# Binding the sheet edge of UspA

How does a small protein hold on to the edge of another protein's beta sheet? Backbone groups there need hydrogen-bond partners, while the surrounding side chains present an uneven, largely oily surface. A binder has to accommodate both at once.

Our target is the universal stress protein UspA from Actinomycetes: MDAQPVVVGVDGGPDSLKALAWAAEYANTVGAPLIALAAVETPAVVGPYAMAGWVDPSILEERARTMLSDSVRDTLGDDARVDQTVLRGHPAEAIVAASRDARLVVVGSRGWGGFRGLLMGSVSQHVVAHSRSPVVVLPRQADDA

We begin with this 76-residue minibinder: SKYYTDAETPDDIIIFIKDEDGNKPLEDVIGQIEIIIYIPSPDPDIKIIILILKNGDIIILIKDKDGNVYLERIKN

Predicted structure:
């Protein structure tokens, strides 16, 4: 079987781009594949097709693909070897599912308000709680803001 | 030592290390943390956290099933 990948969650924000850069350097160092993962949620629908005509999931998926492609190019350059995967569903659950076969999961933190360090957004908190592989979190530094 | 949930500090998670002699909040070192590694445990009530500080010190945190927190700091 192929080596277990390093998986990094990417939402295009600055914390996720730091996570992407770190994950790429680590994966390259240990010779592991890198998967950059984005997930798009579709709105809840109450009846069949009630919201499907208003929000086409393929449009959201294409925007996520563009965000991932831009993130990888801008962070790692044109020649980076990165599996870019867009999934439909809740981001935290997608990352947790990927953790089952991952060597390592990397996520950024999100700062809310004035306290930093161990503050995490809801996606990162869910991933930390449920991951089947080690989770690396890169705290936002006070000087980086 | 004891951990506090988001419900006690809605904007922040505050982690206290109150072993031995009282309140040594993890906040005193949060600005020094470069990398946080959460190690999964088969028992979801056991938490294993490794902190790598900018100066190379390593802090290993283990929360056991009963809520006791153990901390070891390995100085570089």
């Amino acid at each position: 079987m192929d080596a277990q990948p390093v998986v990094v969650g990417v939402d295009g924000g600055p914390d996720s781009l730091k996570a992407l850069a770190w994950a790429a350097e680590y994966a390259n160092t240990v010779g592991a594949p890198l998967i950059a993962l984005a997930a798009v949620e579709t709105p809840a629908v109450v009846g069949p097709y009630a919201m499907a005509g208003w929000v086409d999931p393929s449009i959201l998926e294409e925007r996520a693909r563009t965000m991932l492609s831009d993130s990888v190019r801008d962070t790692l350059g044109d020649d980076a070897r990165v599996d870019q995967t867009v999934l439909r569903g809740h981001p935290a659950e997608a990352i947790v599912a990927a953790s089952r076969d991952a060597r390592l999961v990397v996520v950024g933190s999100r700062g809310w308000g004035g306290f930093r360090g161990l503050l995490m957004g809801s996606v990162s908190q869910h991933v930390v709680a449920h991951s089947r592989s080690p989770v690396v979190v890169l705290p936002r530094q006070a000087d980086d803001a | 030592s004891k951990y506090y949930t988001d419900a006690e500090t809605p904007d922040d998670i505050i982690i206290f290390i109150k072993d031995e002699d009282g309140n040594k909040p993890l906040e005193d070192v949060i600005g020094q943390i470069e990398i946080i590694i959460y190690i999964p445990s088969p028992d979801p009530d056991i938490k294993i956290i490794i902190l790598i500080l900018k100066n190379g010190d390593i802090i290993i945190l283990i929360k056991d099933k009963d809520g006791n927190v153990y901390l070891e700091r390995i100085k570089n």

The binder's second strand pairs with the target backbone, Ile36 with target Val137 and Tyr38 with target Val135. Nothing here is measured: the structures are computer models, and their scores supply the predicted effects on binding. We compare each candidate with the template, the best design so far, and keep its replacements only if it wins.

## The paired strand and neighboring helices

We start with Ile30Asp and Ile37Arg. Ile30, in the binder's second helix, touches target Leu118, and Ile37, on the strand, touches target Val136. The pair is computed to be unfavorable. No reliable bound arrangement emerges, perhaps because charged groups are costly to bury against hydrocarbon.

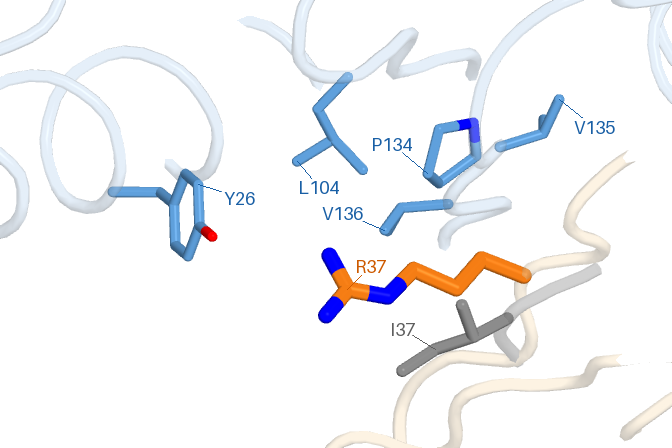
Ile37Arg near target Tyr26, Leu104 and Val136, with the old side chain gray, the new one orange and target residues blue. Only one of the repeated predictions is pictured each time, with dashes for its possible hydrogen bonds; the description keeps to bonds found in a majority of the models.

Next come Ile15Val and Tyr38Phe. Ile15, in the first helix, has no regular partner, while Tyr38 lies against target Val128 and Val137. This candidate is far superior by the score and becomes the template. Phe38 keeps those contacts, and the binder shifts so that its Val15, Ile33 and Ile36 meet target Trp112. Shedding a hydroxyl may suit the nonpolar valines, although either replacement could drive the gain.

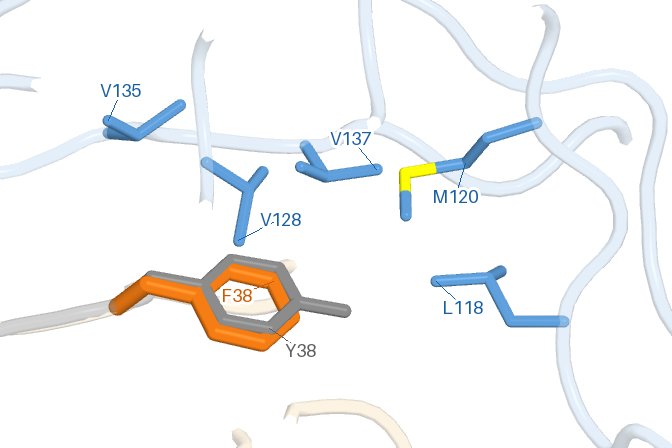
Tyr38Phe among target Leu118, Met120, Val128, Val135 and Val137.

Now consider Phe16Met with Glu34Phe. Phe16, in the first helix, rests on target Phe115, Arg116 and Gly117; Glu34, on the strand, only grazes target Leu138, Pro139 and Gln141. The result is computed to be strongly unfavorable. Met16 holds no lasting contact and Phe34 remains peripheral, so aromatic packing seems to be lost without compensation.

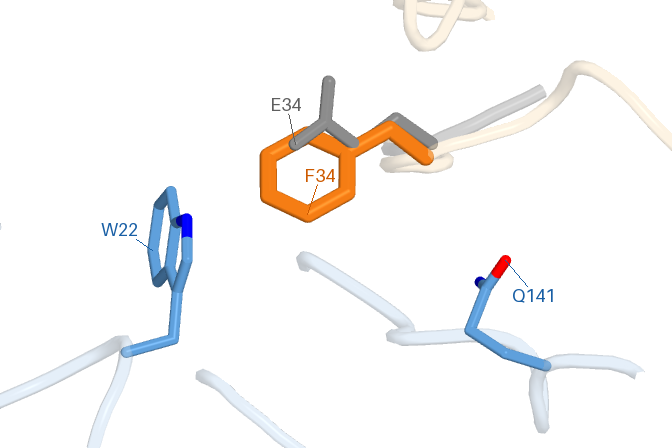
Glu34Phe with target Trp22 and Gln141.

Ile37Val and Phe38Leu alter adjacent strand residues, the first touching target Val136, the second target Val128 and Val137. By the score, this candidate is much inferior. Val37 keeps its partner, but Leu38 no longer reaches target Val137. Its backbone hydrogen bond survives, suggesting that the smaller side chains fill the interface less well.

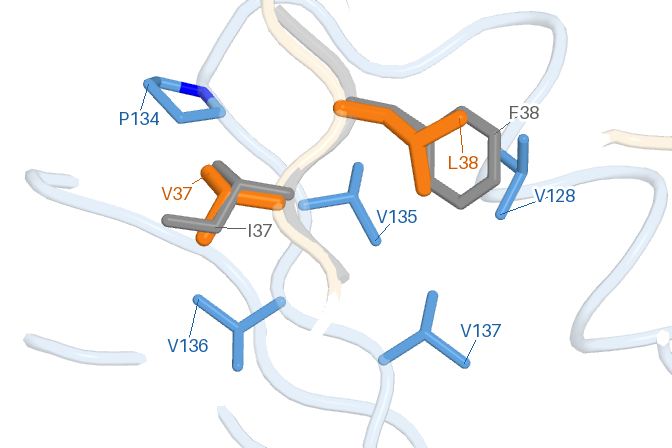
Phe38Leu and Ile37Val opposite target Val128, Val136 and Val137.

Another candidate joins Ile30Val to Pro40Ala. Ile30 now leans on target Trp112, and Pro40, in the loop after the strand, meets target Arg132, Ser133 and Pro134. The combination is computed to be highly unfavorable, and the binder cannot be placed with confidence. Reduced packing or the loss of proline's rigidity might be responsible.

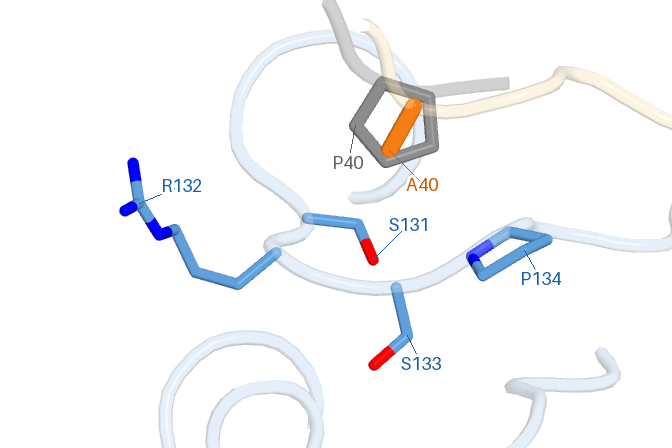
Pro40Ala beside target Ser131, Arg132, Ser133 and Pro134.

## The two faces of the strand

Side chains alternate direction along a strand, so Ile35Asp and Phe38Tyr affect opposite faces. Ile35 contacts target Trp22 and Leu138, while Phe38 contacts target Val128 and Val137. The candidate is far inferior by the score and has no convincing bound model. Added polarity on two oily surfaces is a plausible cause.

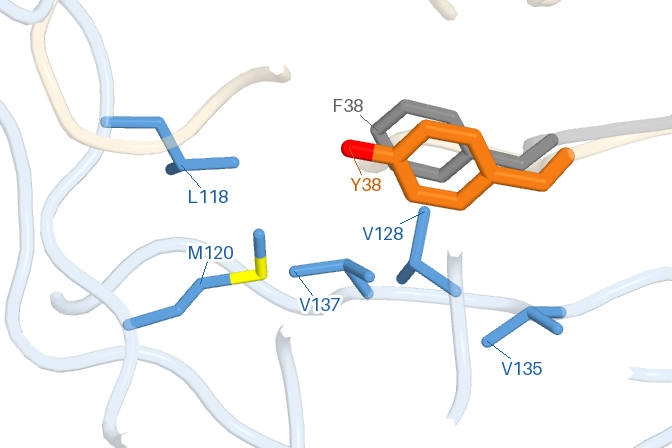
Phe38Tyr, overlaid on the template's pose, with target Met120, Val128 and Val137.

Take Phe16Leu with Ile35Arg. Phe16 covers target Phe115 through Gly117, and Ile35 sits against target Trp22 and Leu138. These replacements are computed to be very unfavorable. Leu16 loses steady contact, as methionine does. Arg35 retains both partners and adds target Val136, but probably pays for bringing a charge into nonpolar surroundings.

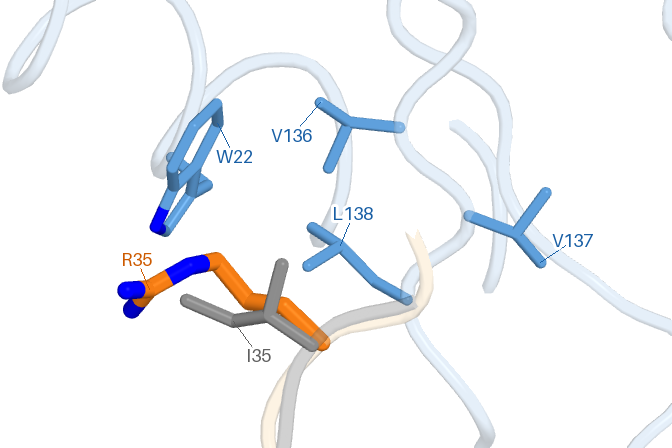
Ile35Arg near target Trp22, Val136 and Leu138.

Ile35Val changes the same contact with target Trp22 and Leu138, this time alongside Lys54Leu, at a binder loop residue that hydrogen-bonds to target Gln141. The candidate is superior by the score, and both replacements enter the template. Val35 preserves the packing, while Leu54 loses the hydrogen bond and merely brushes the glutamine. Valine is hydrophobic and well suited to strands, but the contacts do not explain the gain.

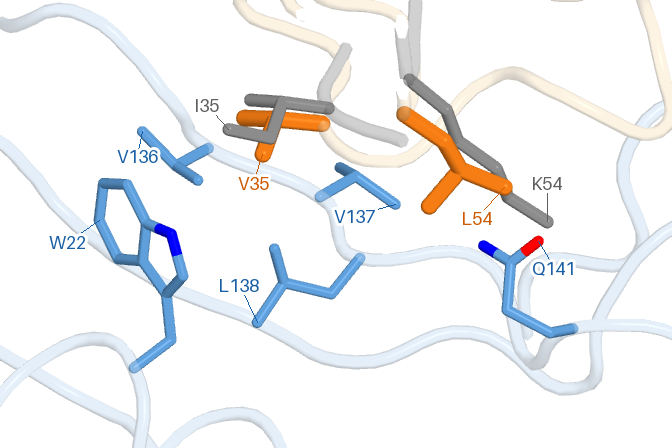
Ile35Val and Lys54Leu with target Trp22, Leu138 and Gln141.

We turn to Asp11Glu and Phe38Tyr. Asp11, in the first helix, touches target Met120, and Phe38 still meets target Val128 and Val137. Together they are computed to be strongly unfavorable. The binder shifts: Tyr38 adds target Met120, Glu11 has no stable partner, and binder Pro10 and Ile36 lose target Val128 and Leu118, respectively. The hydroxyl may disturb the fit, though its effect is not isolated.

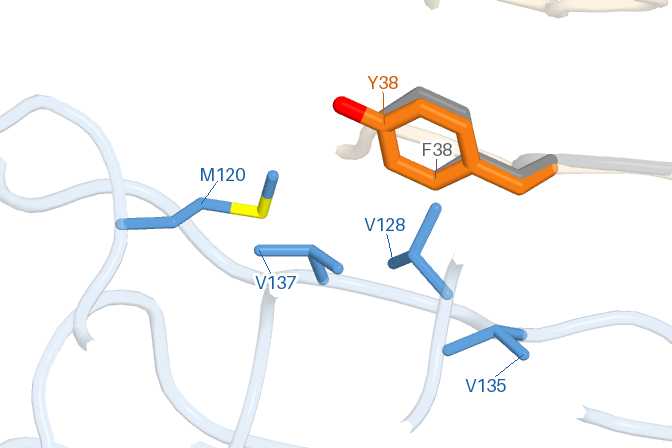
Phe38Tyr among target Met120, Val128, Val135 and Val137.

Val35Glu and Ile37Val share one face, where Val35 touches target Trp22 and Leu138, and Ile37 touches target Val136. By the score the pair is greatly inferior, and its placement is uncertain. As with aspartate at position 35, the cost of stripping water from a carboxylate is a likely contributor.

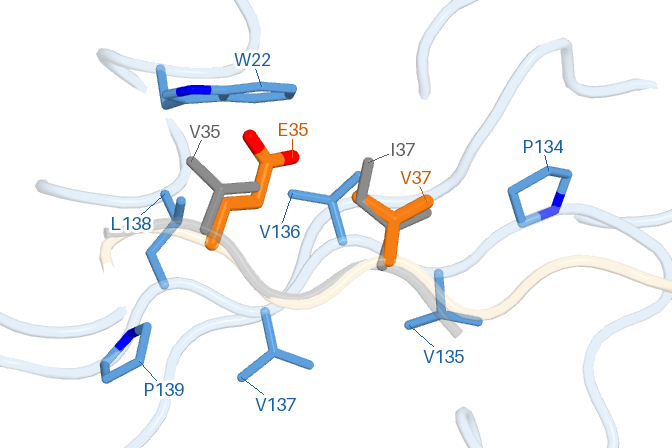
Val35Glu and Ile37Val, overlaid on the template's pose, with target Trp22, Val136 and Leu138.

## Target Trp112 and the adjoining sheet edge

Ile30Leu and Ile33Leu change shape at constant size. Both isoleucines lie against target Trp112; Ile30 also makes a backbone hydrogen bond to it, and Ile33, in a loop, makes one to target Gln141. The change is computed to be very unfavorable. Leu30 disengages, Leu33 keeps only its hydrogen bond, and binder Asp11 and Ile36 lose target Met120 and Leu118, respectively. Where a side chain branches appears to matter around this tryptophan.

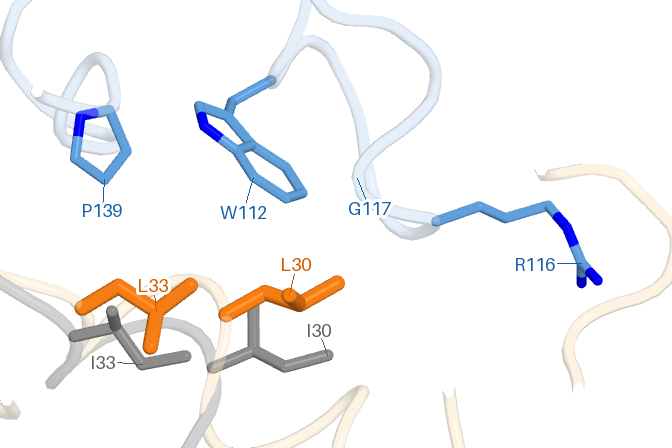
Ile33Leu and Ile30Leu with target Trp112, Arg116, Gly117 and Pro139.

Ile30Met comes with Ile36Leu. Both original residues touch target Trp112, and Ile36 also reaches target Leu118 and Pro139. This candidate is much inferior by the score. In a shifted complex, Met30 meets target Leu119, while Leu36 keeps its backbone pairing and rests on target Val137 and Pro139. Binder Ile33 gains target Pro139, but binder Pro10 and Asp11 lose their partners. Neither new side chain holds the tryptophan, which may explain the decline.

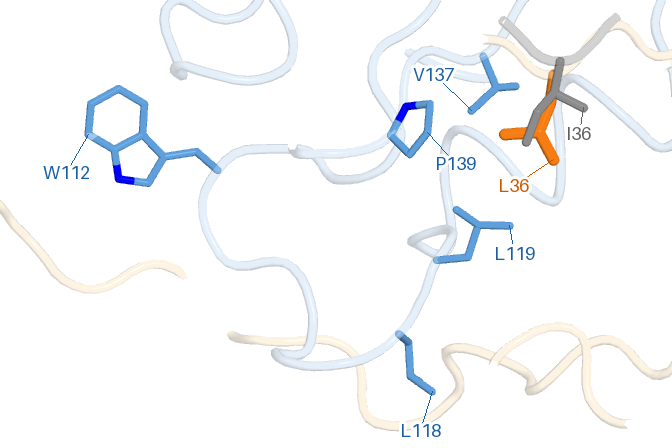
Ile36Leu near target Trp112, Leu118, Val137 and Pro139.

Now we have Ile30Gly and Val35Asp, at positions touching target Trp112 and the target's Trp22 and Leu138, respectively. They are computed to be highly unfavorable, leaving no dependable picture of the complex. Glycine removes a packing side chain and may loosen the helix, while aspartate again brings charge to an oily patch.

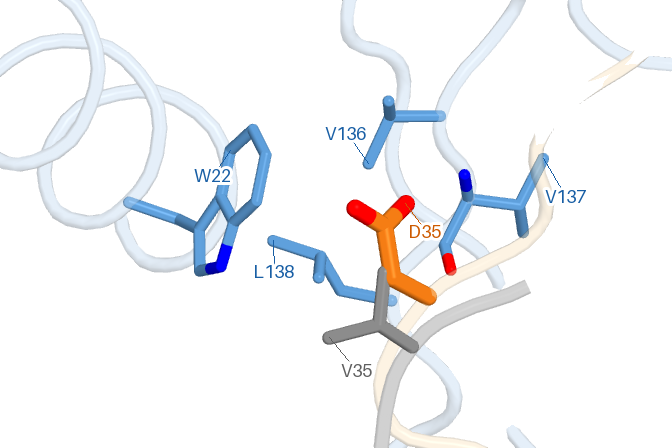
Val35Asp, overlaid on the template's pose, with target Trp22, Val136 and Leu138.

Glu34Arg and Phe38Ile follow. Glu34 skims target Val137 through Pro139 and Gln141, whereas Phe38 presses on target Val128 and Val137. The candidate is far inferior by the score. It docks differently: Arg34 hydrogen-bonds to the backbone of target Val128 and Val135, and Ile38 pairs with target Val137 while facing target Trp22, Val136 and Leu138. The original side chains may therefore help set how the strands align.

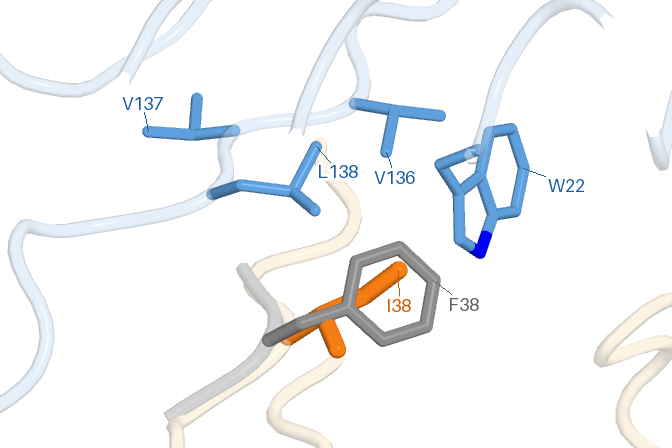
Phe38Ile with target Trp22, Val136, Val137 and Leu138, the old binder overlaid on the new pose.

## The start of the first helix

Thr9Asp changes a binder loop residue with no regular partner, and Asp11Gly changes the helix residue touching target Met120. This pair is computed to be favorable, giving us a new template. Asp9 has no steady contact either, Gly11 lightly brushes target Trp112, Gly117 and Leu118, and binder Phe16 picks up target Phe115 again. Glycine may make room, or aspartate may stabilize the helix's start; we cannot separate the two.

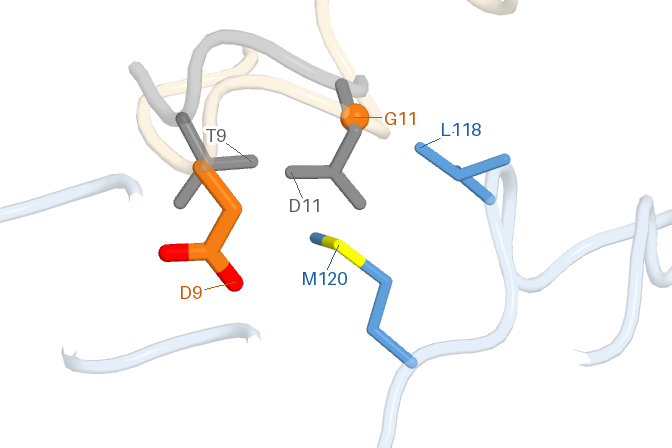
Asp11Gly and Thr9Asp with target Leu118 and Met120.

Pro10Trp and Ile30Gln involve both helices, with Pro10 touching target Val128 and Ile30 touching target Trp112. By the score, the result is far inferior. The binder shifts, with Trp10 on target Met120 and Gln30 still on target Trp112. Binder Val15 loses target Trp112 and Gly117, and binder Phe16 loses target Phe115. The bulky new ring may be displacing the first helix.

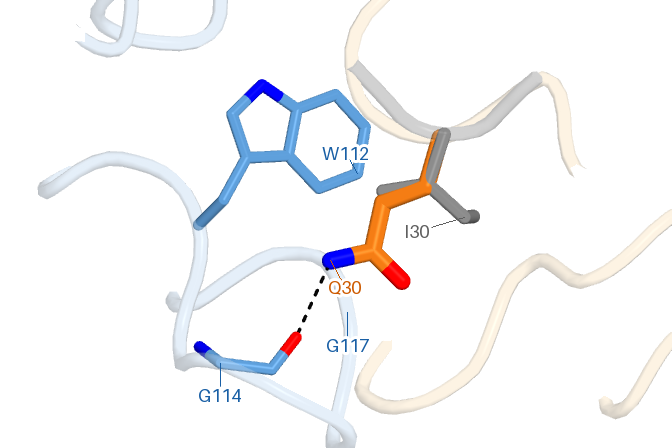
Ile30Gln beside target Trp112, Gly114 and Gly117.

## The whole interface

The best design carries Thr9Asp, Asp11Gly, Ile15Val, Ile35Val, Tyr38Phe and Lys54Leu. It is far superior to the start by the score, and its interface is predicted with confidence.

Its sequence is: SKYYTDAEDPGDIIVFIKDEDGNKPLEDVIGQIEVIIFIPSPDPDIKIIILILLNGDIIILIKDKDGNVYLERIKN

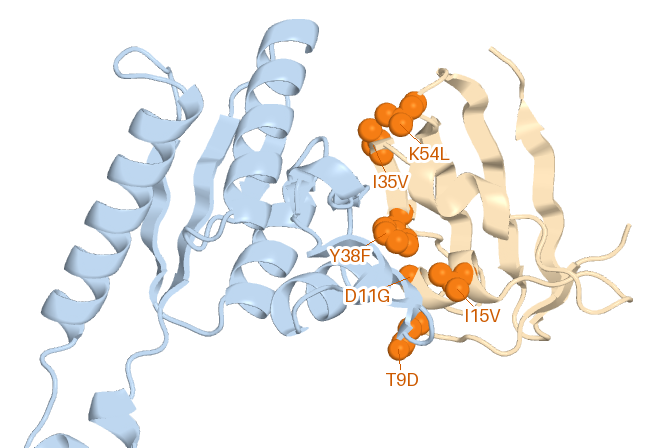
The final complex, with the target pale blue, the binder pale orange and side chains that differ from the start as orange spheres.

So what does UspA want from a binder? Every replacement here has a companion, so preferences at single positions are inferences. The predictions favor a strand paired through binder positions 36 and 38, with hydrophobic side chains on both faces. On one, Phe38 covers target Val128 and Val137. On the other, Val35 meets target Trp22 and Leu138, and Ile37 meets target Val136. Binder Ile39 and Pro40 continue the packing around target Pro134.

They also favor surrounding target Trp112 with beta-branched binder residues, namely Ile14, Val15, Ile30, Ile33 and Ile36, while keeping an aromatic Phe16 for target Phe115 and compact residues at positions 10 and 11. They argue against charge at binder position 35, a hydroxyl or a smaller aliphatic side chain at 38, and giving up isoleucine at 30, 33, 36 or 37, even for a close chemical relative.